Recognition of an Actinomycetes HEPN domain by a minibinder

A mostly helical surface that mixes charged side chains with aromatic and aliphatic ones poses a problem of compromise: a partner must cover the nonpolar groups without stranding the polar ones away from water. The surface in this case belonged to a HEPN domain-containing protein from Actinomycetes, and the partner was a 72-residue minibinder.

Target sequence: MKSDLDASYDRYKSGLSTVDIPLQEDLHKYMCIRLSGYLEQLLFEAVCGFINSVSGGPAKNFALSYFRRAPNLTPEALRDLVARFGEPWASELANFLDVDQRGNSLGNLMAVRNKVAHGQGYRGGQLNVATYKKLVDDLHSWVVQRMLA

Starting binder sequence: RRRRRFLEEDDFDFERVFRSMGDESRSFLFRFVRYIYRKVKKQSKDSDSKDVRYLVAFVRELYLLFFFLMRQ

The predicted pose of the binder on its target:
Amino acid sequence: MKSDLDASYDRYKSGLSTVDIPLQEDLHKYMCIRLSGYLEQLLFEAVCGFINSVSGGPAKNFALSYFRRAPNLTPEALRDLVARFGEPWASELANFLDVDQRGNSLGNLMAVRNKVAHGQGYRGGQLNVATYKKLVDDLHSWVVQRMLA
Amino acid sequence: RRRRRFLEEDDFDFERVFRSMGDESRSFLFRFVRYIYRKVKKQSKDSDSKDVRYLVAFVRELYLLFFFLMRQ
Repeated sequence: MKSDLDASYDRYKSGLSTVDIPLQEDLHKYMCIRLSGYLEQLLFEAVCGFINSVSGGPAKNFALSYFRRAPNLTPEALRDLVARFGEPWASELANFLDVDQRGNSLGNLMAVRNKVAHGQGYRGGQLNVATYKKLVDDLHSWVVQRMLA
Repeated sequence: RRRRRFLEEDDFDFERVFRSMGDESRSFLFRFVRYIYRKVKKQSKDSDSKDVRYLVAFVRELYLLFFFLMRQ
């Protein structure tokens, strides 16, 4: 739920200065893991919810069987997923990802979790958790307005 | 909240994401989350400030989820 994510982000912000700088840097990665997990859950649930609302019978069952697992959501995977629904969503997503470098931000955000999960240190420059939170808020709105409106 | 929609059901839940990962990836991620939780508790041990309680709550959420999932 988005409200739980927002509360978690607020707790992270409120407490961040109570620990030393090395731990703060690790907490930024921790928050990124939380943010990326939310996006993957959001997109999985939105796609399944949309299919449930607009289809029925054997066609619905077939479409839902395709989405039994949440995919890793690189910008490329997100474009491919949305393109399966055709226009206008494919063009709208492309424009959405081009604004404010959202595509690059999404790729960077999703890379944090994968690098941590594979035992690799994240060395890609400065983490910008506020930018990633904004991306999550914007993508949440984009998805809700189209798939759950 | 009984009026929650499909996406707003009250369980923000890493369980689906966690279960889709490979075993090695889950193990590394759990150890990172556990490490962070333990360090935050250690650095916060002697404080009862509101900000400290908020930070502890923040790190505990994901740690407890992963702890229970790793024992399944």

All structures and binding effects described here were predicted by computation, and none was measured. Each design was made from the best one so far, called the parent, and compared with it. Position numbers in substitutions always refer to the binder.

1. For S to E at position 25, the predicted verdict was improved binding. In the binder's second helix, the serine had hydrogen-bonded to target H118, whereas the longer glutamate lay against target A117. Binder D51 also gained a hydrogen bond to target S14. These small exchanges did not clearly explain the benefit. This design became the parent.

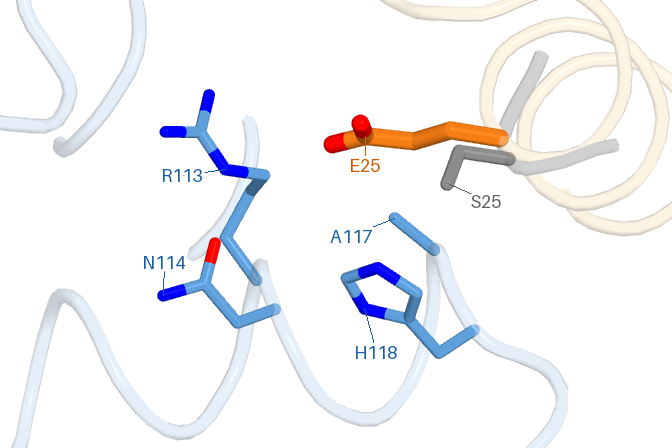
S to E at position 25, with the old side chain in gray, the new one in orange, and target R113, N114, A117 and H118 in blue. These views use one predicted model apiece and draw its polar contacts as dashes; some don't hold up in repeat predictions, and the text doesn't count them.

2. E to Q at position 9, with K to M at position 39, was likely neutral for binding. The loop residue at position 9 lost a backbone hydrogen bond to target M1. In the second helix, methionine rested on target L23 as lysine had, suggesting that this contact called for a hydrocarbon stretch more than a charge. The parent was retained.

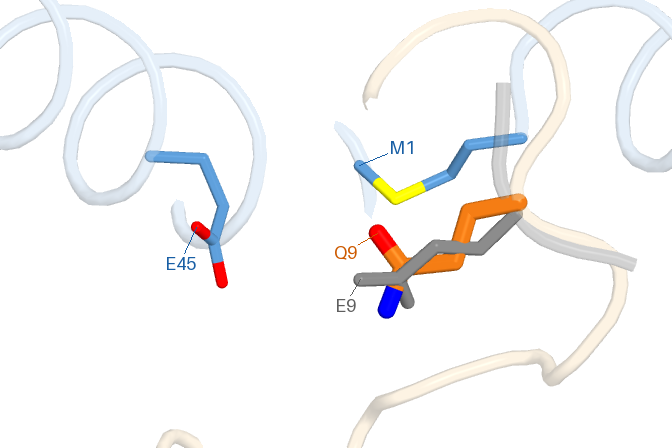
E to Q at position 9, with target M1 and E45.

3. The complex bearing E to K at position 8 was likely no different in strength from the parent's. The loop glutamate had only grazed target M1, and lysine found no lasting contact. Binder F12 and F28 picked up contacts with target M1 and V116, respectively. The charge reversal probably mattered little at so peripheral a position, and it was not kept.

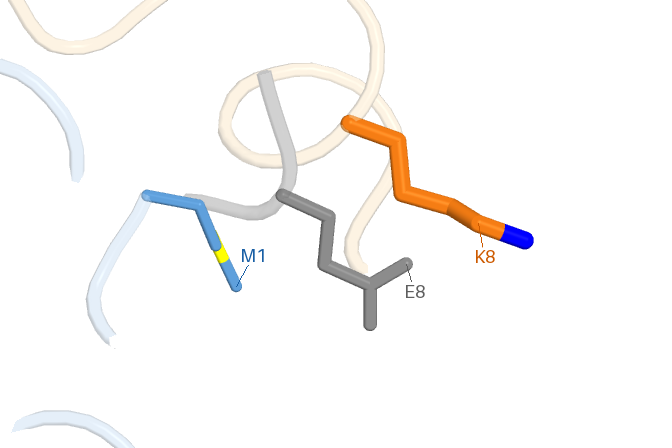
E to K at position 8, with target M1.

4. F to E at position 12, with L to Y at position 55, greatly weakened predicted affinity, and no reliable bound arrangement emerged. The loop phenylalanine had lain on target R34, and the third-helix leucine on target G15, V19 and L27. Replacing a ring with a carboxylate could have removed useful packing, while tyrosine could have crowded the leucine's site. The effects could not be separated, and both substitutions were dropped.

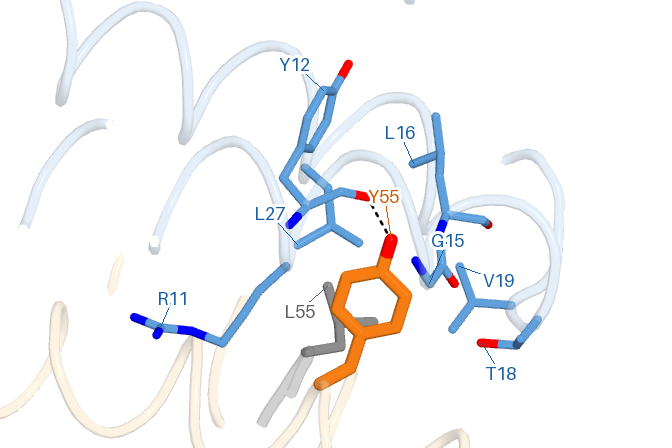
L to Y at position 55, with target residues including G15, V19 and L27.

5. With S to Q at position 20, predicted binding stayed put. The first-helix serine had touched target R69. Glutamine kept that contact, reached target A70 and hydrogen-bonded to the backbone of target R68 and A70. Such bonds may merely have replaced bonds to water, and the parent stood.

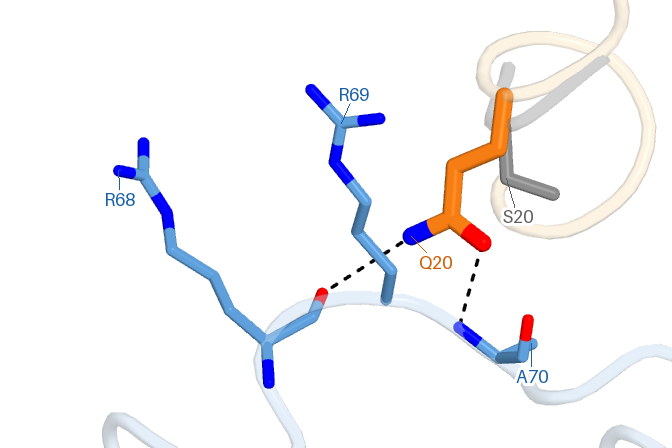
S to Q at position 20, with target R68, R69 and A70.

6. For F to M at position 32, with I to V at position 36, the computed verdict was much worse binding. The phenylalanine had spread from the second helix over target K29, Y30, I33 and V116, but methionine scarcely reached this patch. Valine still met target D26 and Y30, as isoleucine had. Hydrogen bonds from binder D51 to target S14 and from the binder F58 backbone to target Y30 disappeared. Loss of the broad ring was a plausible but unisolated cause, and the pair was rejected.

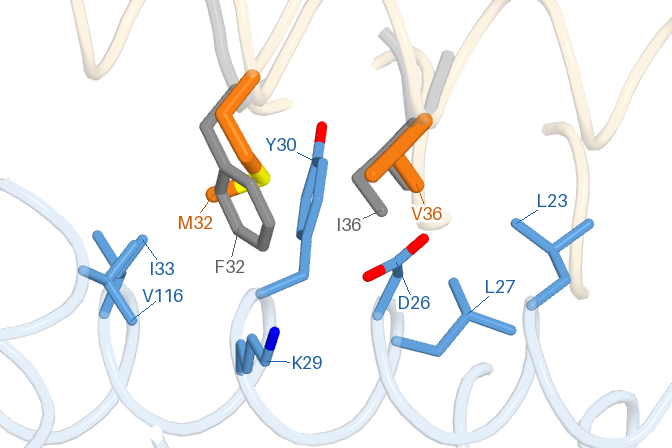
F to M at position 32 and I to V at position 36, with target residues including D26, K29, Y30, I33 and V116.

7. E to D at position 8, with L to F at position 29, was likely detrimental to binding. Aspartate lost the faint contact with target M1, as lysine had done harmlessly in design 3. In the second helix, phenylalanine kept the leucine's contacts with target V116 and A117 and added I33 and R113. The ring may have fitted poorly despite touching more, although it was not tested alone. Neither substitution was kept.

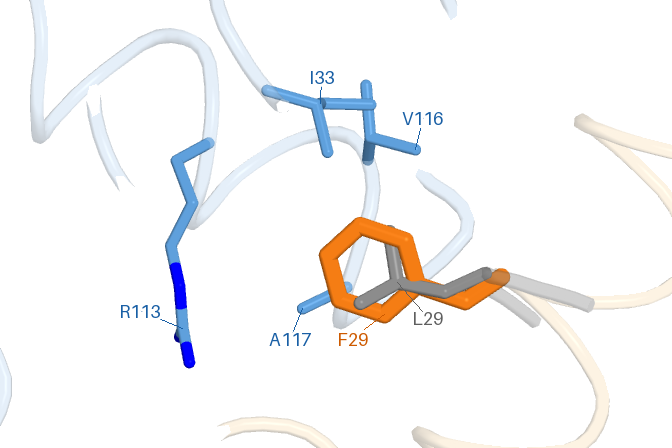
L to F at position 29, with target I33, R113, V116 and A117.

8. The complex bearing D to S at position 51 was likely about as tight as the parent's. The third-helix aspartate had touched and hydrogen-bonded to target S14, and serine bonded to that residue's backbone instead. Binder R16 gained contact with target R69. A negative charge therefore seemed unnecessary here, and the parent remained.

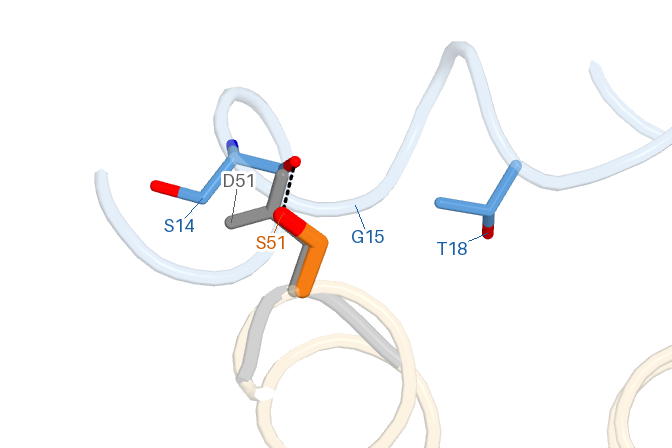
D to S at position 51, with target S14, G15 and T18.

9. V to F at position 59 sharply weakened predicted affinity, leaving no dependable model of the complex. The third-helix valine had packed against target Y30, which also hydrogen-bonded to the binder's backbone at this position. So close an approach probably left no room for a phenyl ring. The substitution was discarded.

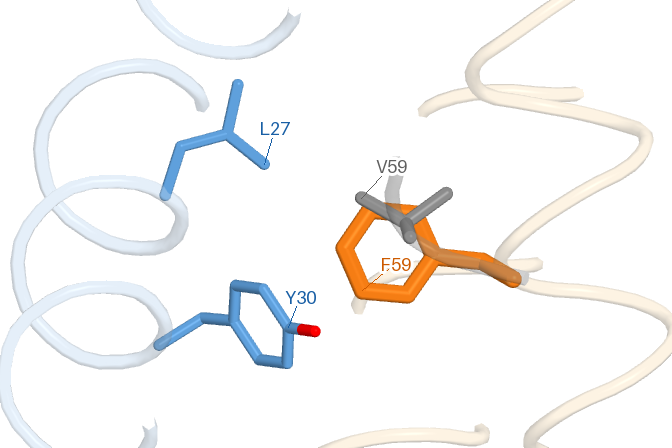
V to F at position 59, with target L27 and Y30.

10. With D to R at position 11 and Y to E at position 54, expected binding held level. The loop lost its backbone hydrogen bond to target D4. In the third helix, glutamate lay against target R11 as tyrosine had, without forming a salt bridge. Binder F58 also reached that arginine, while binder D51 lost its bond to target S14 and binder L55 left target V19. The ring at position 54 appeared dispensable, but the parent was unchanged.

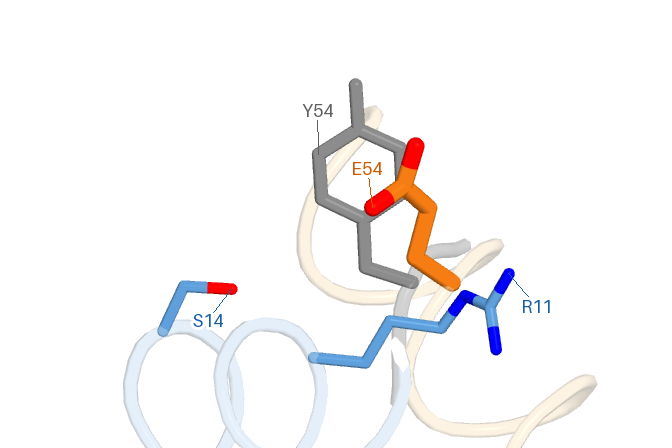
Y to E at position 54, with target R11 and S14.

11. For F to S at position 14, with Q to D at position 43, the predicted verdict was far poorer binding. The first-helix phenylalanine had covered target I33 and G37, where serine made no persistent contact. The second-helix glutamine had packed on target V19 and L23 and hydrogen-bonded to the side chain and backbone of target D20. Aspartate only brushed target L23, being shorter, a poor hydrogen-bond donor and of the same charge as D20. Binder D51 and L55 suffered the same losses as in design 10. Either substitution could have been responsible, and neither was kept.

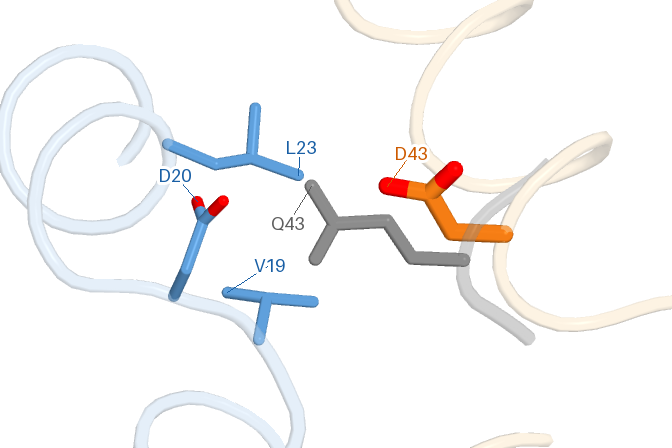
Q to D at position 43, with target V19, D20 and L23.

12. L to Q at position 55, with V to G at position 59, was likely very detrimental, and the binder could not be placed with confidence. Leucine had covered target G15, V19 and L27, and valine had met target Y30. Glutamine brought a polar amide to a nonpolar patch, while glycine removed a side chain and could have loosened the third helix. Both were rejected, their separate effects unknown.

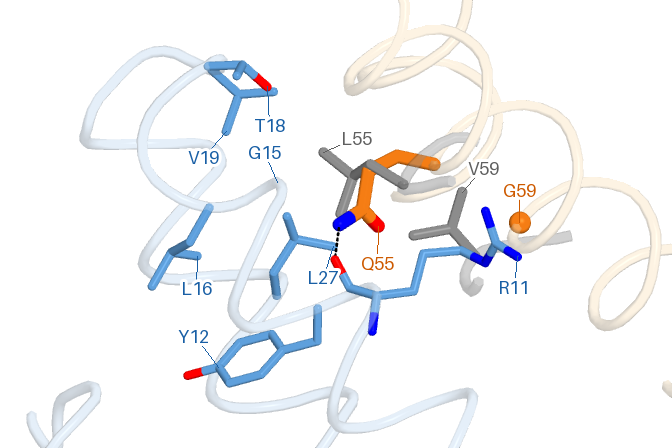
L to Q at position 55 and V to G at position 59, with target residues including G15, V19 and L27.

13. The complex bearing L to I at position 29 and F to W at position 58 was likely tighter than the parent's. Isoleucine preserved the leucine's contacts with target V116 and A117. In the third helix, tryptophan kept the phenylalanine's packing on target S8, Y12, Y30 and M31, extended to R11 and R34, and hydrogen-bonded to S8. The backbone bond at this position moved from target Y30 to R34. Elsewhere, binder E25 formed a salt bridge with target R113, binder Y35 bonded to target D26, and binder V17 met target G37. Binder F14, D51 and L55 lost, respectively, packing on target I33, the bond to S14 and packing on V19. The larger indole, with its NH donor, plausibly suited this mixed polar and nonpolar site, but credit belonged to the pair, which formed the new parent.

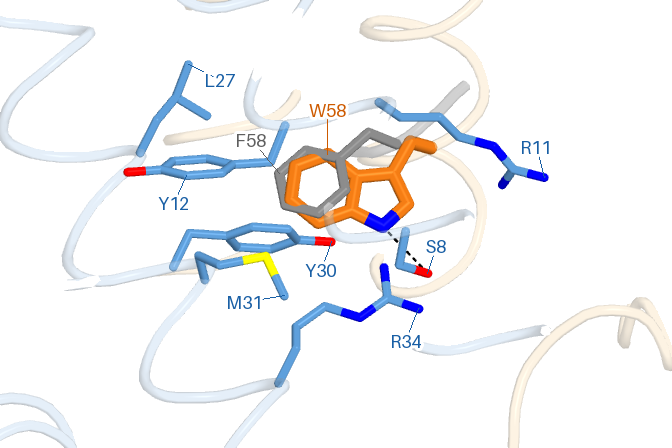
F to W at position 58, with target residues including S8, R11, Y12, Y30, M31 and R34.

14. E to R at position 24, with Y to A at position 54, improved predicted affinity. In the second helix, arginine barely reached target A117, just like the glutamate before it. Alanine gave up most of the tyrosine's contact with target R11. The contacts did not account for the gain, although alanine's preference for helices may have helped. Both substitutions were carried forward.

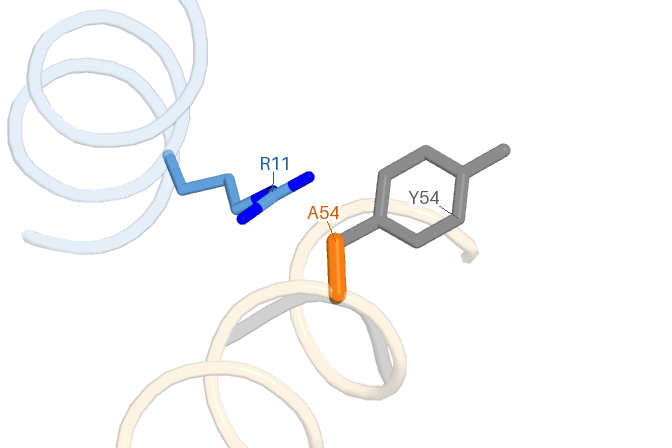
Y to A at position 54, with target R11.

15. With I to F at position 36 and V to I at position 59, predicted binding fell steeply, and no trustworthy bound arrangement was found. The parent's isoleucine had sat against target D26, L27 and Y30, and its valine also against Y30. Enlarging both side chains probably overfilled the space around that tyrosine, though either alone might have sufficed. The parent was retained.

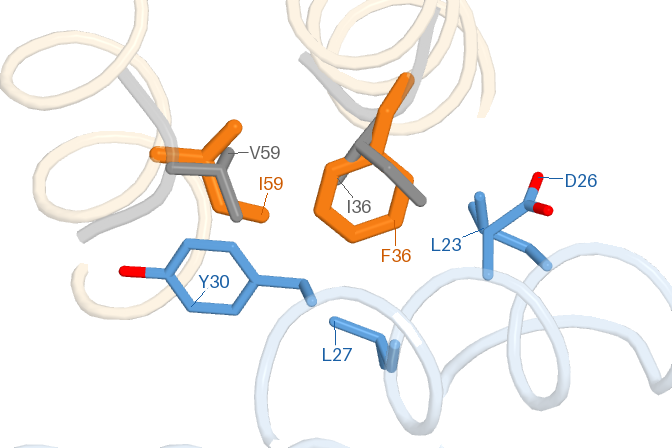
I to F at position 36 and V to I at position 59, with target L23, D26, L27 and Y30.

16. For F to L at position 32, with I to V at position 36, the modelled verdict was worse binding. Leucine kept target K29 and V116 but lost Y30 and I33, and valine lost target L27. Binder Y35 lost its bond to target D26, while binder F14 regained target I33. As in design 6, smaller side chains seemed to underfill the site, but the shared valine prevented blaming ring loss alone. The pair was dropped.

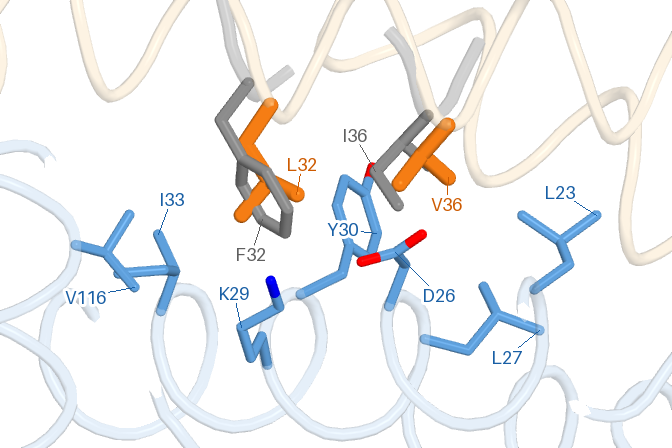
F to L at position 32 and I to V at position 36, with target residues including L27, K29, Y30, I33 and V116.

17. F to Y at position 12, with D to V at position 51, was likely neutral for binding. Of the phenylalanine's contacts with target M1, G37, Y38 and Q41, tyrosine kept only Y38. Valine touched target S14 as aspartate had. Binder V33 gained target Y30, and binder L55 lost target L27. Both positions appeared to have some latitude, and the parent stood.

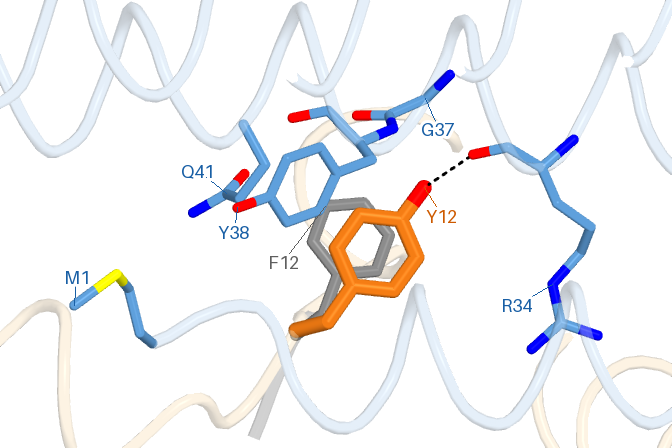
F to Y at position 12, with target M1, R34, G37, Y38 and Q41.

Design 14 was the best overall, with a confidently modelled interface and far better predicted binding than the starting binder. It carried S to E at position 25, L to I at position 29, F to W at position 58, E to R at position 24 and Y to A at position 54.

Final binder sequence: RRRRRFLEEDDFDFERVFRSMGDRERSFIFRFVRYIYRKVKKQSKDSDSKDVRALVAWVRELYLLFFFLMRQ

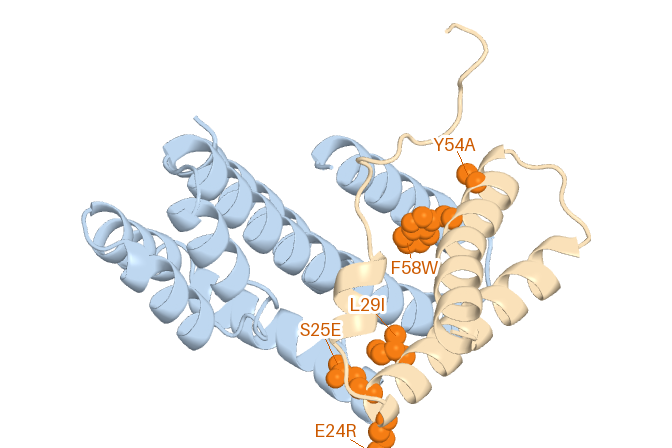
The whole final complex, with the target in pale blue, the binder in pale orange, and side chains that differ from the start as orange spheres.

The predictions favored a closely fitted nonpolar cluster around target Y30: a broad ring at binder position 32, isoleucine at 36, tryptophan at 58 and a compact valine at 59. Around this cluster they favored leucine at 55 against target G15 and L27, an aliphatic residue at 29 against target V116 and A117, and aromatic rings at 12 and 14 near target Y38 and G37. The preferred polar partners were glutamate at 25 for target R113 and glutamine at 43 for target D20. Most of these preferences were inferred from paired substitutions.

Binder positions 8, 9, 11, 20, 39, 51 and 54 tolerated change, and extra hydrogen bonds from position 20 brought no predicted gain. The clearest thing to avoid was a bulky ring at 59. The predictions also disfavored designs that shrank both 32 and 36, enlarged both 36 and 59, placed a ring at 29, or traded the side chains at 12, 14, 43 or 55 for markedly more polar or charged ones.